# Mutating a nanobody against a Rap1a immunity protein domain

The target is a Rap1a immunity protein domain-containing protein from Alphaproteobacteria.

Target sequence: MEGRDRYTYVAGIVEGLAHARFVKDAKDTQGRACIYTWFYNDKATIQKIYEAFERYPGTLPGAIVGALAATKCGV

Starting nanobody, numbered sequentially along the chain: EVQLVESGGGLVQPGGSLRLSCAASDYLSRFFSMGWYRQAPGKGREFVAAIDLNDIEDYADSVKGRFTISRDNSKNTVYLQMNSLRAEDTAVYYCAAVSLGRSFSYYWGQGTQVTVSS

Modelled complex:
Amino acid sequence: MEGRDRYTYVAGIVEGLAHARFVKDAKDTQGRACIYTWFYNDKATIQKIYEAFERYPGTLPGAIVGALAATKCGV
Amino acid sequence: EVQLVESGGGLVQPGGSLRLSCAASDYLSRFFSMGWYRQAPGKGREFVAAIDLNDIEDYADSVKGRFTISRDNSKNTVYLQMNSLRAEDTAVYYCAAVSLGRSFSYYWGQGTQVTVSS
Repeated sequence: MEGRDRYTYVAGIVEGLAHARFVKDAKDTQGRACIYTWFYNDKATIQKIYEAFERYPGTLPGAIVGALAATKCGV
Repeated sequence: EVQLVESGGGLVQPGGSLRLSCAASDYLSRFFSMGWYRQAPGKGREFVAAIDLNDIEDYADSVKGRFTISRDNSKNTVYLQMNSLRAEDTAVYYCAAVSLGRSFSYYWGQGTQVTVSS
């Protein structure tokens, strides 16, 4: 998976995590907003995610992205 | 069962310093990351700082330059050195850890109160 396709793949995971957080928080927007800000407004985040994929090749991408989001935004 | 226990909170004057400690019941090397969060009365929980397995540090903009996260693997303890404290730093500070296997798990401590009063 290369270039823009890899970015789009990760963005899809992040959008799913953000919506799941919104539902879990009973439509409170703070957690969802944190995840969006973490991914879209911090330009270092995408590189951290790609590096984590390399570091943890046997771990599901959703778990890796989820762990990085939880580190910044809680659960 | 992972347990995190915070200590070191207290009352301090503006401009003062405190060091928070978070003792973990497991080796720090087993965590994907550890960090500090805070919650002031009537507000949501706010990210403060985190450190990963490679000692890469991350800080909220509001604390950058004033707070330093570190760890001592021999004591299974993560620290938050808080300098140049301000009234707006008043909050309950929580230690948190993320572990990563086939999925991830998230652990919180009970919190320690930090009060900065002028």

Every structure here, and every gain, loss or neutral effect, is a computational estimate rather than a measurement.

## I56->S and S99->R

Problem: Is the effect of I56->S with S99->R on affinity enhancing, neutral or detrimental?

Solution: Enhancing, by prediction, and this variant becomes the running best. Neither position 56 in CDR2 nor 99 in CDR3 touches the target steadily, before or after, so contacts do not explain the gain.

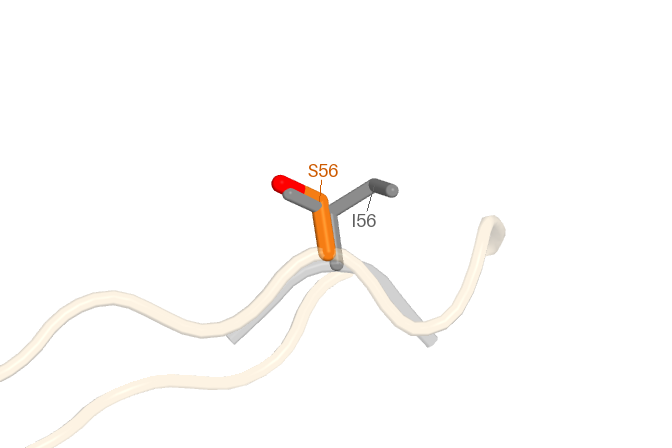
I56->S, with the old side chain gray and the new one orange; target residues, blue elsewhere, are too distant to appear. Throughout, dashed lines are the polar contacts of just the one model drawn; the text counts only contacts that most of the models share.

## S103->F and F104->I

Problem: How do S103->F and F104->I affect the bound state?

Solution: It is predicted to be greatly destabilised. In CDR3, F104 lies across target G66, A67, A70 and V75, whereas I104 reaches only target A63 and G66. F103 finds no steady partner. Such small target residues may need a broad ring to cover them.

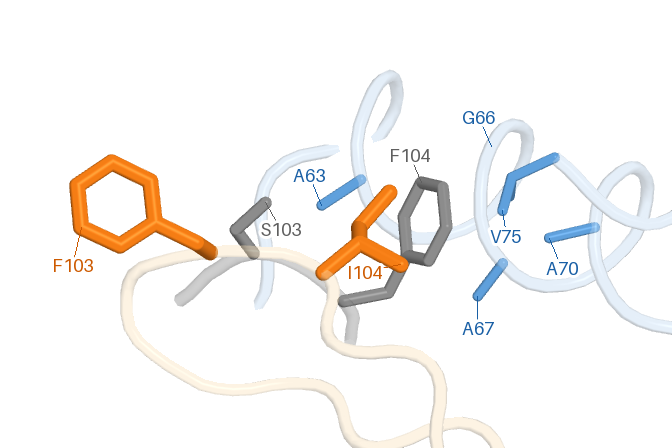
F104->I and S103->F beside target A63, G66, A67, A70 and V75.

## F32->L and G101->S

Problem: Do F32->L and G101->S make a better or a worse binder?

Solution: A far worse one, as modelled. F32 in CDR1 rests against target Y56, A67 and L68, and the smaller leucine loses L68. S101 in CDR3 adds a backbone hydrogen bond to target T59, apparently too little to compensate.

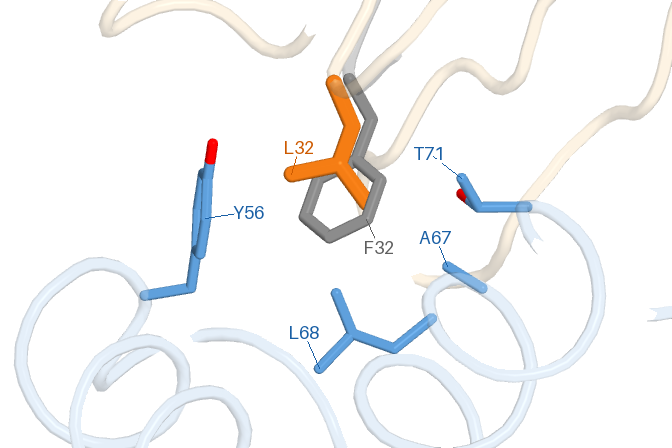
F32->L with target Y56, A67, L68 and T71.

## S103->D and F104->L

Problem: Would the variant with S103->D and F104->L bind better or worse than the running best?

Solution: Far worse, the prediction says. Of the ring's target partners, L104 keeps only A67. D103 makes no lasting contact, and binder L100 leaves target Y56. Hydrophobicity alone seems insufficient at 104, although position 103 again changes alongside it.

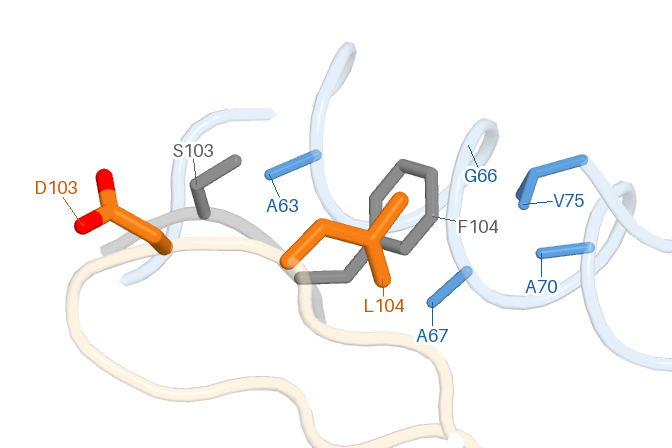
F104->L and S103->D near target A63, G66, A67, A70 and V75.

## F32->L and V98->I

Problem: What would you expect from F32->L with V98->I?

Solution: Expect much weaker binding. L32 keeps its partners here, and I98 in CDR3 adds target T71 to A67 and A70. However, binder L100 loses target T59 and A63, and binder F104 loses target V75. Extra bulk at 98 may displace the loop.

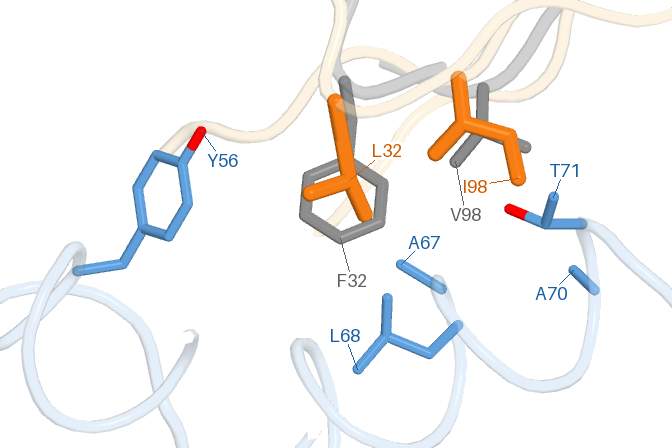
F32->L and V98->I with target Y56, A67, L68, A70 and T71.

## A50->R and S103->P

Problem: How do A50->R and S103->P change affinity?

Solution: They are predicted to lower it sharply. Beforehand, A50 in CDR2 just grazes target T71, and binder S103 grazes target A63. The variant cannot be placed reliably, so its contacts are unknown. Arginine might crowd the interface, or proline might distort CDR3.

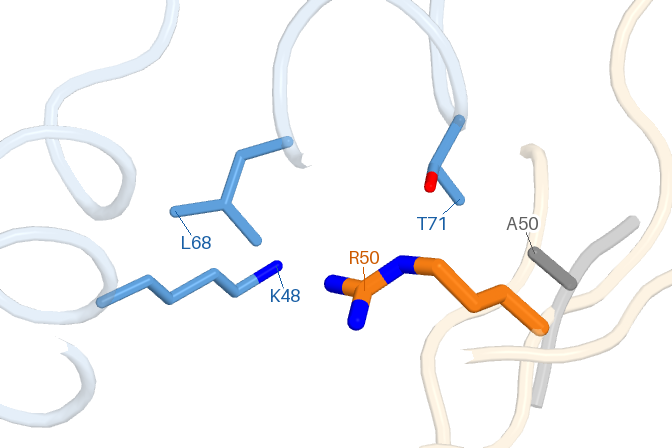
A50->R near target K48, L68 and T71.

## V98->L and S103->M

Problem: How would you classify V98->L with S103->M: enhancing, neutral or detrimental?

Solution: Strongly detrimental, as computed. L98 holds target A67 but loses A70, while M103 picks up target L60. Binder L100 again leaves target T59 and A63, and framework Y37 loses its hydrogen bond to the target T71 backbone. This too suggests limited room at 98.

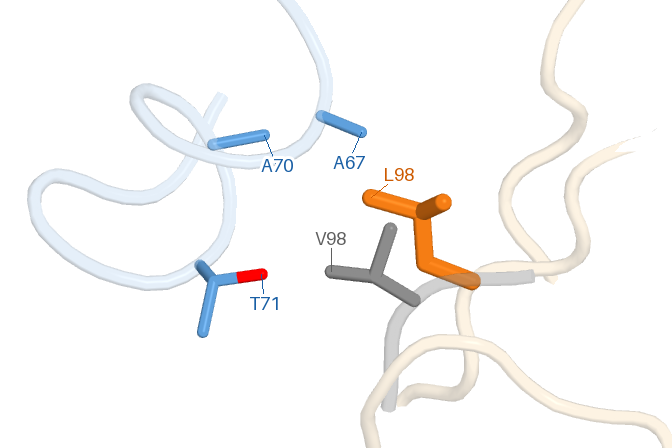
V98->L beside target A67, A70 and T71.

## S33->T and G101->T

Problem: What happens to the bound state with S33->T and G101->T?

Solution: Its predicted stability is about the same, and the running best stays. Like serine, T33 in CDR1 touches and hydrogen-bonds to target T71, presumably because it keeps a hydroxyl. T101, like glycine, only brushes target T59.

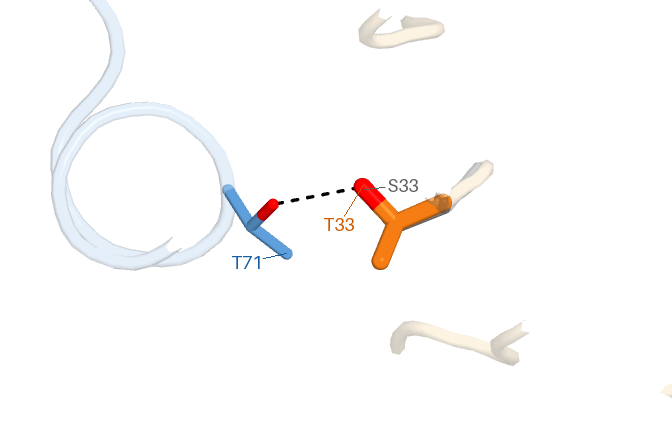
S33->T beside target T71.

## F32->L and F104->I

Problem: Is the nanobody a better or a worse binder with F32->L and F104->I?

Solution: Much worse, by prediction. The rings that flank target A67 are both gone, and no trustworthy bound arrangement emerges. Lost aromatic packing is a plausible cause, but there are no new contacts to confirm it.

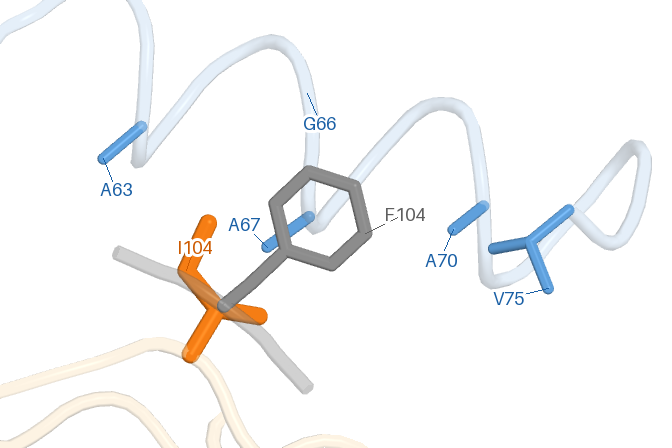
F104->I with target A63, G66, A67, A70 and V75.

## F32->L and R102->K

Problem: Does F32->L with R102->K bind better or worse than the running best?

Solution: Worse, as modelled. L32 falls short of target L68, which may account for the drop. K102 in CDR3 preserves the positive charge and stays peripheral, skimming target L60 and A63 as arginine does, and now T59 too.

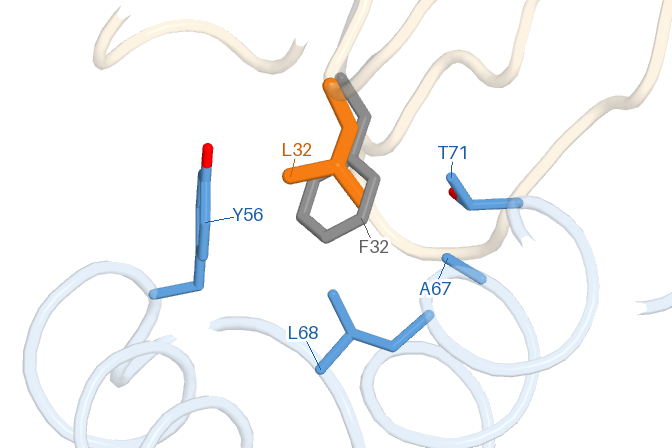
F32->L near target Y56, A67, L68 and T71.

## L53->Y and F104->Y

Problem: What should we expect from L53->Y with F104->Y?

Solution: Expect stronger binding; both mutations join the running best. In CDR2, L53 hardly reaches target Y56, but Y53 settles against target A52, R55 and Y56. Y104 still covers target G66, A67 and A70, trading V75 for A63. Adding one ring while preserving another probably helps, though their shares cannot be separated.

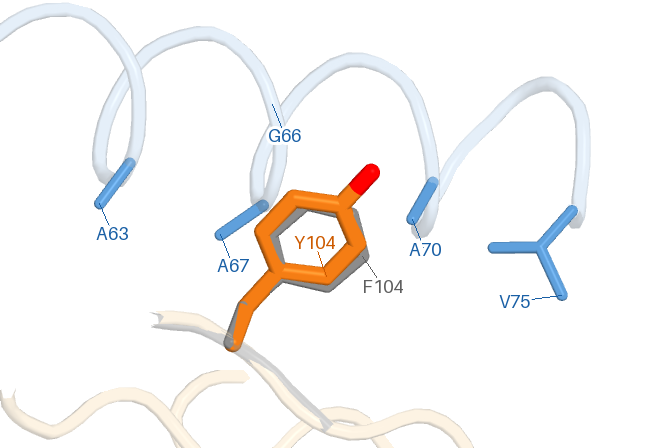
F104->Y beside target A63, G66, A67, A70 and V75.

## S33->N and Y53->N

Problem: What do S33->N and Y53->N do to affinity?

Solution: Predicted affinity falls steeply. N33 keeps the hydrogen bond to target T71, but the small, polar N53 gives up tyrosine's packing and merely grazes target R55. Binder V98 also loses target A70. The missing ring is a likely contributor.

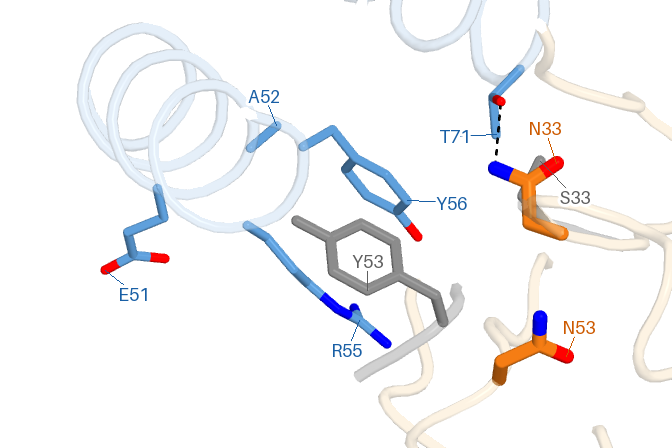
Y53->N and S33->N with target E51, A52, R55, Y56 and T71.

## S103->N and Y106->D

Problem: Are S103->N and Y106->D together enhancing, neutral or detrimental?

Solution: Severely detrimental, by prediction. Y106 in CDR3 covers target A70, G74 and V75, a nonpolar patch that probably suits a short, charged aspartate poorly. The variant has no dependable modelled position, so this reading is tentative.

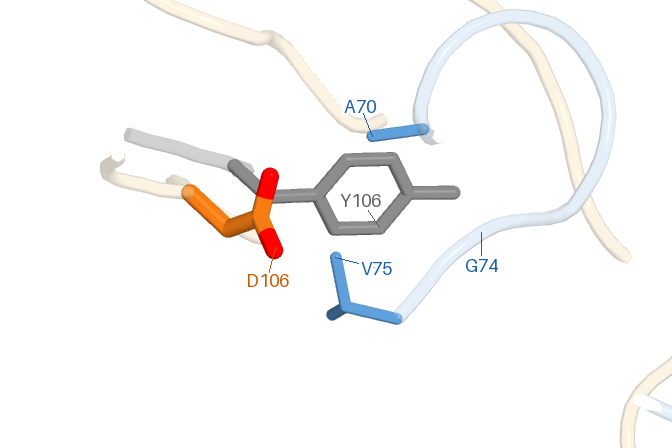
Y106->D near target A70, G74 and V75.

## F32->S and Y106->K

Problem: How would you characterise the bound state after F32->S and Y106->K?

Solution: Heavily destabilised, as computed. S32 retains only target Y56, and K106 scarcely meets the patch that tyrosine covers. Binder V98 also lets go of target A67 and A70. New backbone hydrogen bonds from CDR3 to target T59 and L60 seem unable to replace this packing.

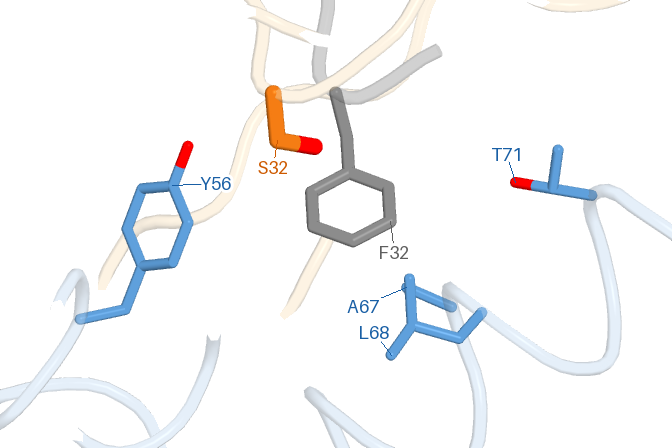
F32->S with target Y56, A67, L68 and T71.

## F32->W and Y53->F

Problem: Would you judge the binder better or worse with F32->W and Y53->F?

Solution: Worse, the prediction says. Yet W32 keeps phenylalanine's partners, F53 extends to target K48, E51 and L68, and neighbouring CDR2 residues gain polar bonds. Binder L100 does lose target Y56, perhaps crowded by tryptophan, but overall the contacts explain this result poorly.

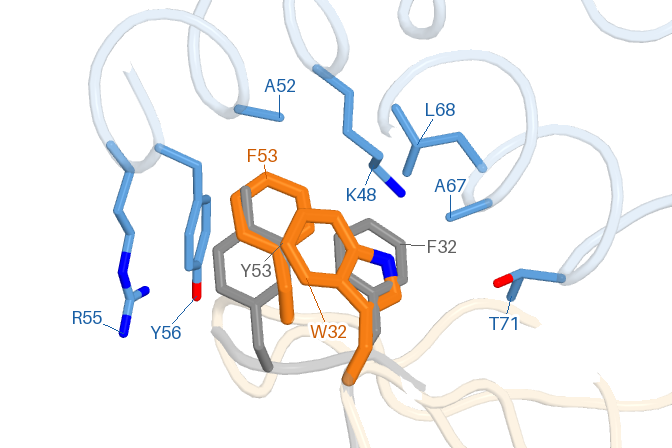
Y53->F and F32->W among target K48, A52, R55, Y56, A67 and L68.

## Y53->N and V98->H

Problem: How would Y53->N with V98->H compare with the running best?

Solution: It is predicted to bind far worse. N53 exchanges ring packing for a hydrogen bond to target Y56. H98 shifts from target A67 towards T71, while binder Y104 loses target G66 and binder Y106 loses target A70 and G74. A larger residue at 98 again appears to unseat its neighbours.

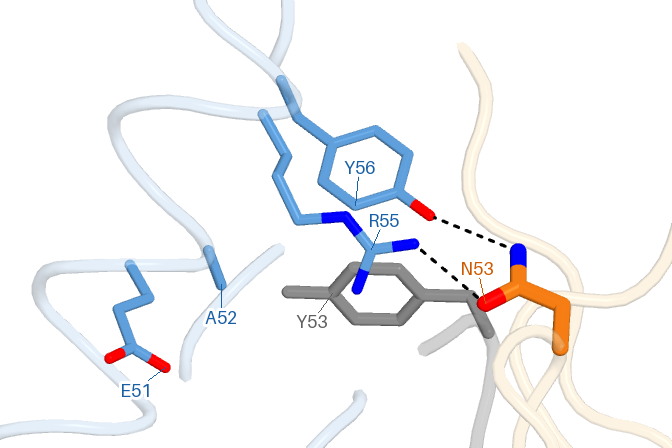
Y53->N beside target E51, A52, R55 and Y56.

## G101->E and Y104->R

Problem: What would you expect if we apply G101->E and Y104->R?

Solution: Expect far weaker binding. E101 stays at the edge, by target T59. R104 keeps target G66 and A67 but loses A63 and A70, suggesting that a flexible, charged chain covers this alanine-rich helix less well than a ring.

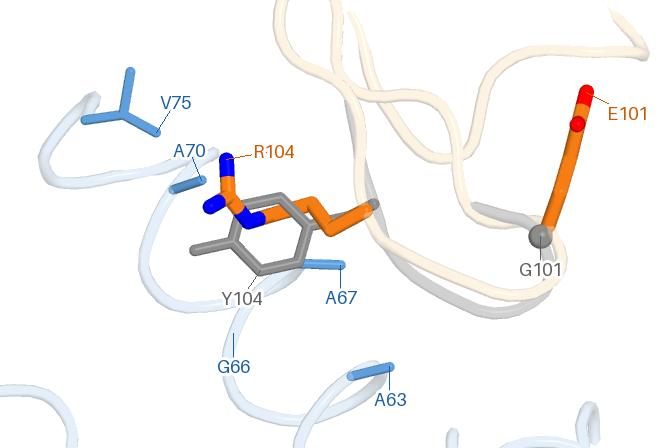
Y104->R and G101->E with target A63, G66, A67, A70 and V75.

## D52->L and Y106->F

Problem: How does affinity respond to D52->L and Y106->F?

Solution: It is predicted to rise, and both mutations are kept. D52 in CDR2 has no steady partner, whereas L52 lightly touches target L68 and T71. F106 still covers target A70, G74 and V75, so the hydroxyl seems dispensable. Elsewhere, binder D58 gains a salt bridge to target K48 and binder Y37 meets target G74, though CDR3 sheds some packing. Either mutation could help by making the interface less polar.

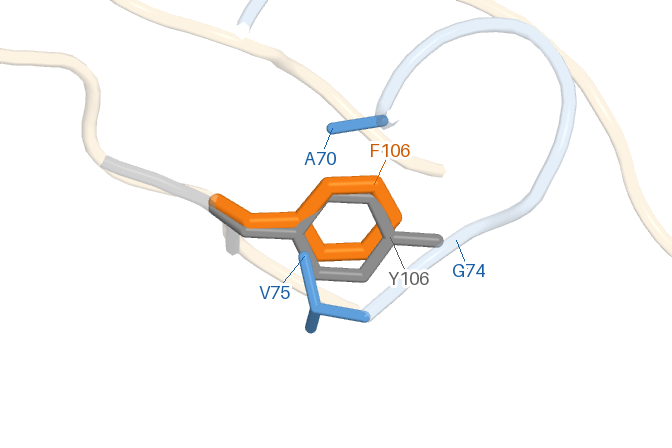
Y106->F beside target A70, G74 and V75.

## What this target wants

The overall best design carries D52->L, L53->Y, I56->S, S99->R, F104->Y and Y106->F, and is predicted to bind far better than the start.

Its sequence: EVQLVESGGGLVQPGGSLRLSCAASDYLSRFFSMGWYRQAPGKGREFVAAILYNDSEDYADSVKGRFTISRDNSKNTVYLQMNSLRAEDTAVYYCAAVRLGRSYSFYWGQGTQVTVSS

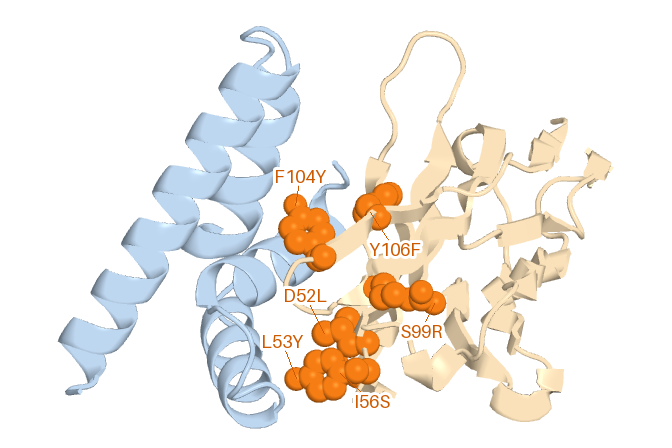
The whole final complex, target pale blue and binder pale orange, with side chains that differ from the start as orange spheres.

The predictions favor aromatic rings over the target's small, nonpolar residues from A63 to V75: phenylalanine at binder position 32, and phenylalanine or tyrosine at 104 and 106. Tyrosine at 53 extends the cover to target A52, R55 and Y56. A compact valine at 98 appears to let L100 and the CDR3 rings stay seated.

Around this core, the favored design has polar anchors. Binder S33 hydrogen-bonds to target T71, with threonine tolerated in its place. Binder Y37 bonds to the target backbone, N54 to target E51, and D58 pairs with target K48 and K72, despite lying near the like-charged target D42. Framework F47 also rests on target K72.

The predictions disfavor aliphatic, small polar or charged replacements for the rings, larger residues at 98, and possibly tryptophan at 32. Every variant that replaces S103 also fares badly, though always with another suspect mutation. Since all mutations come in pairs, these single-position preferences remain inferences.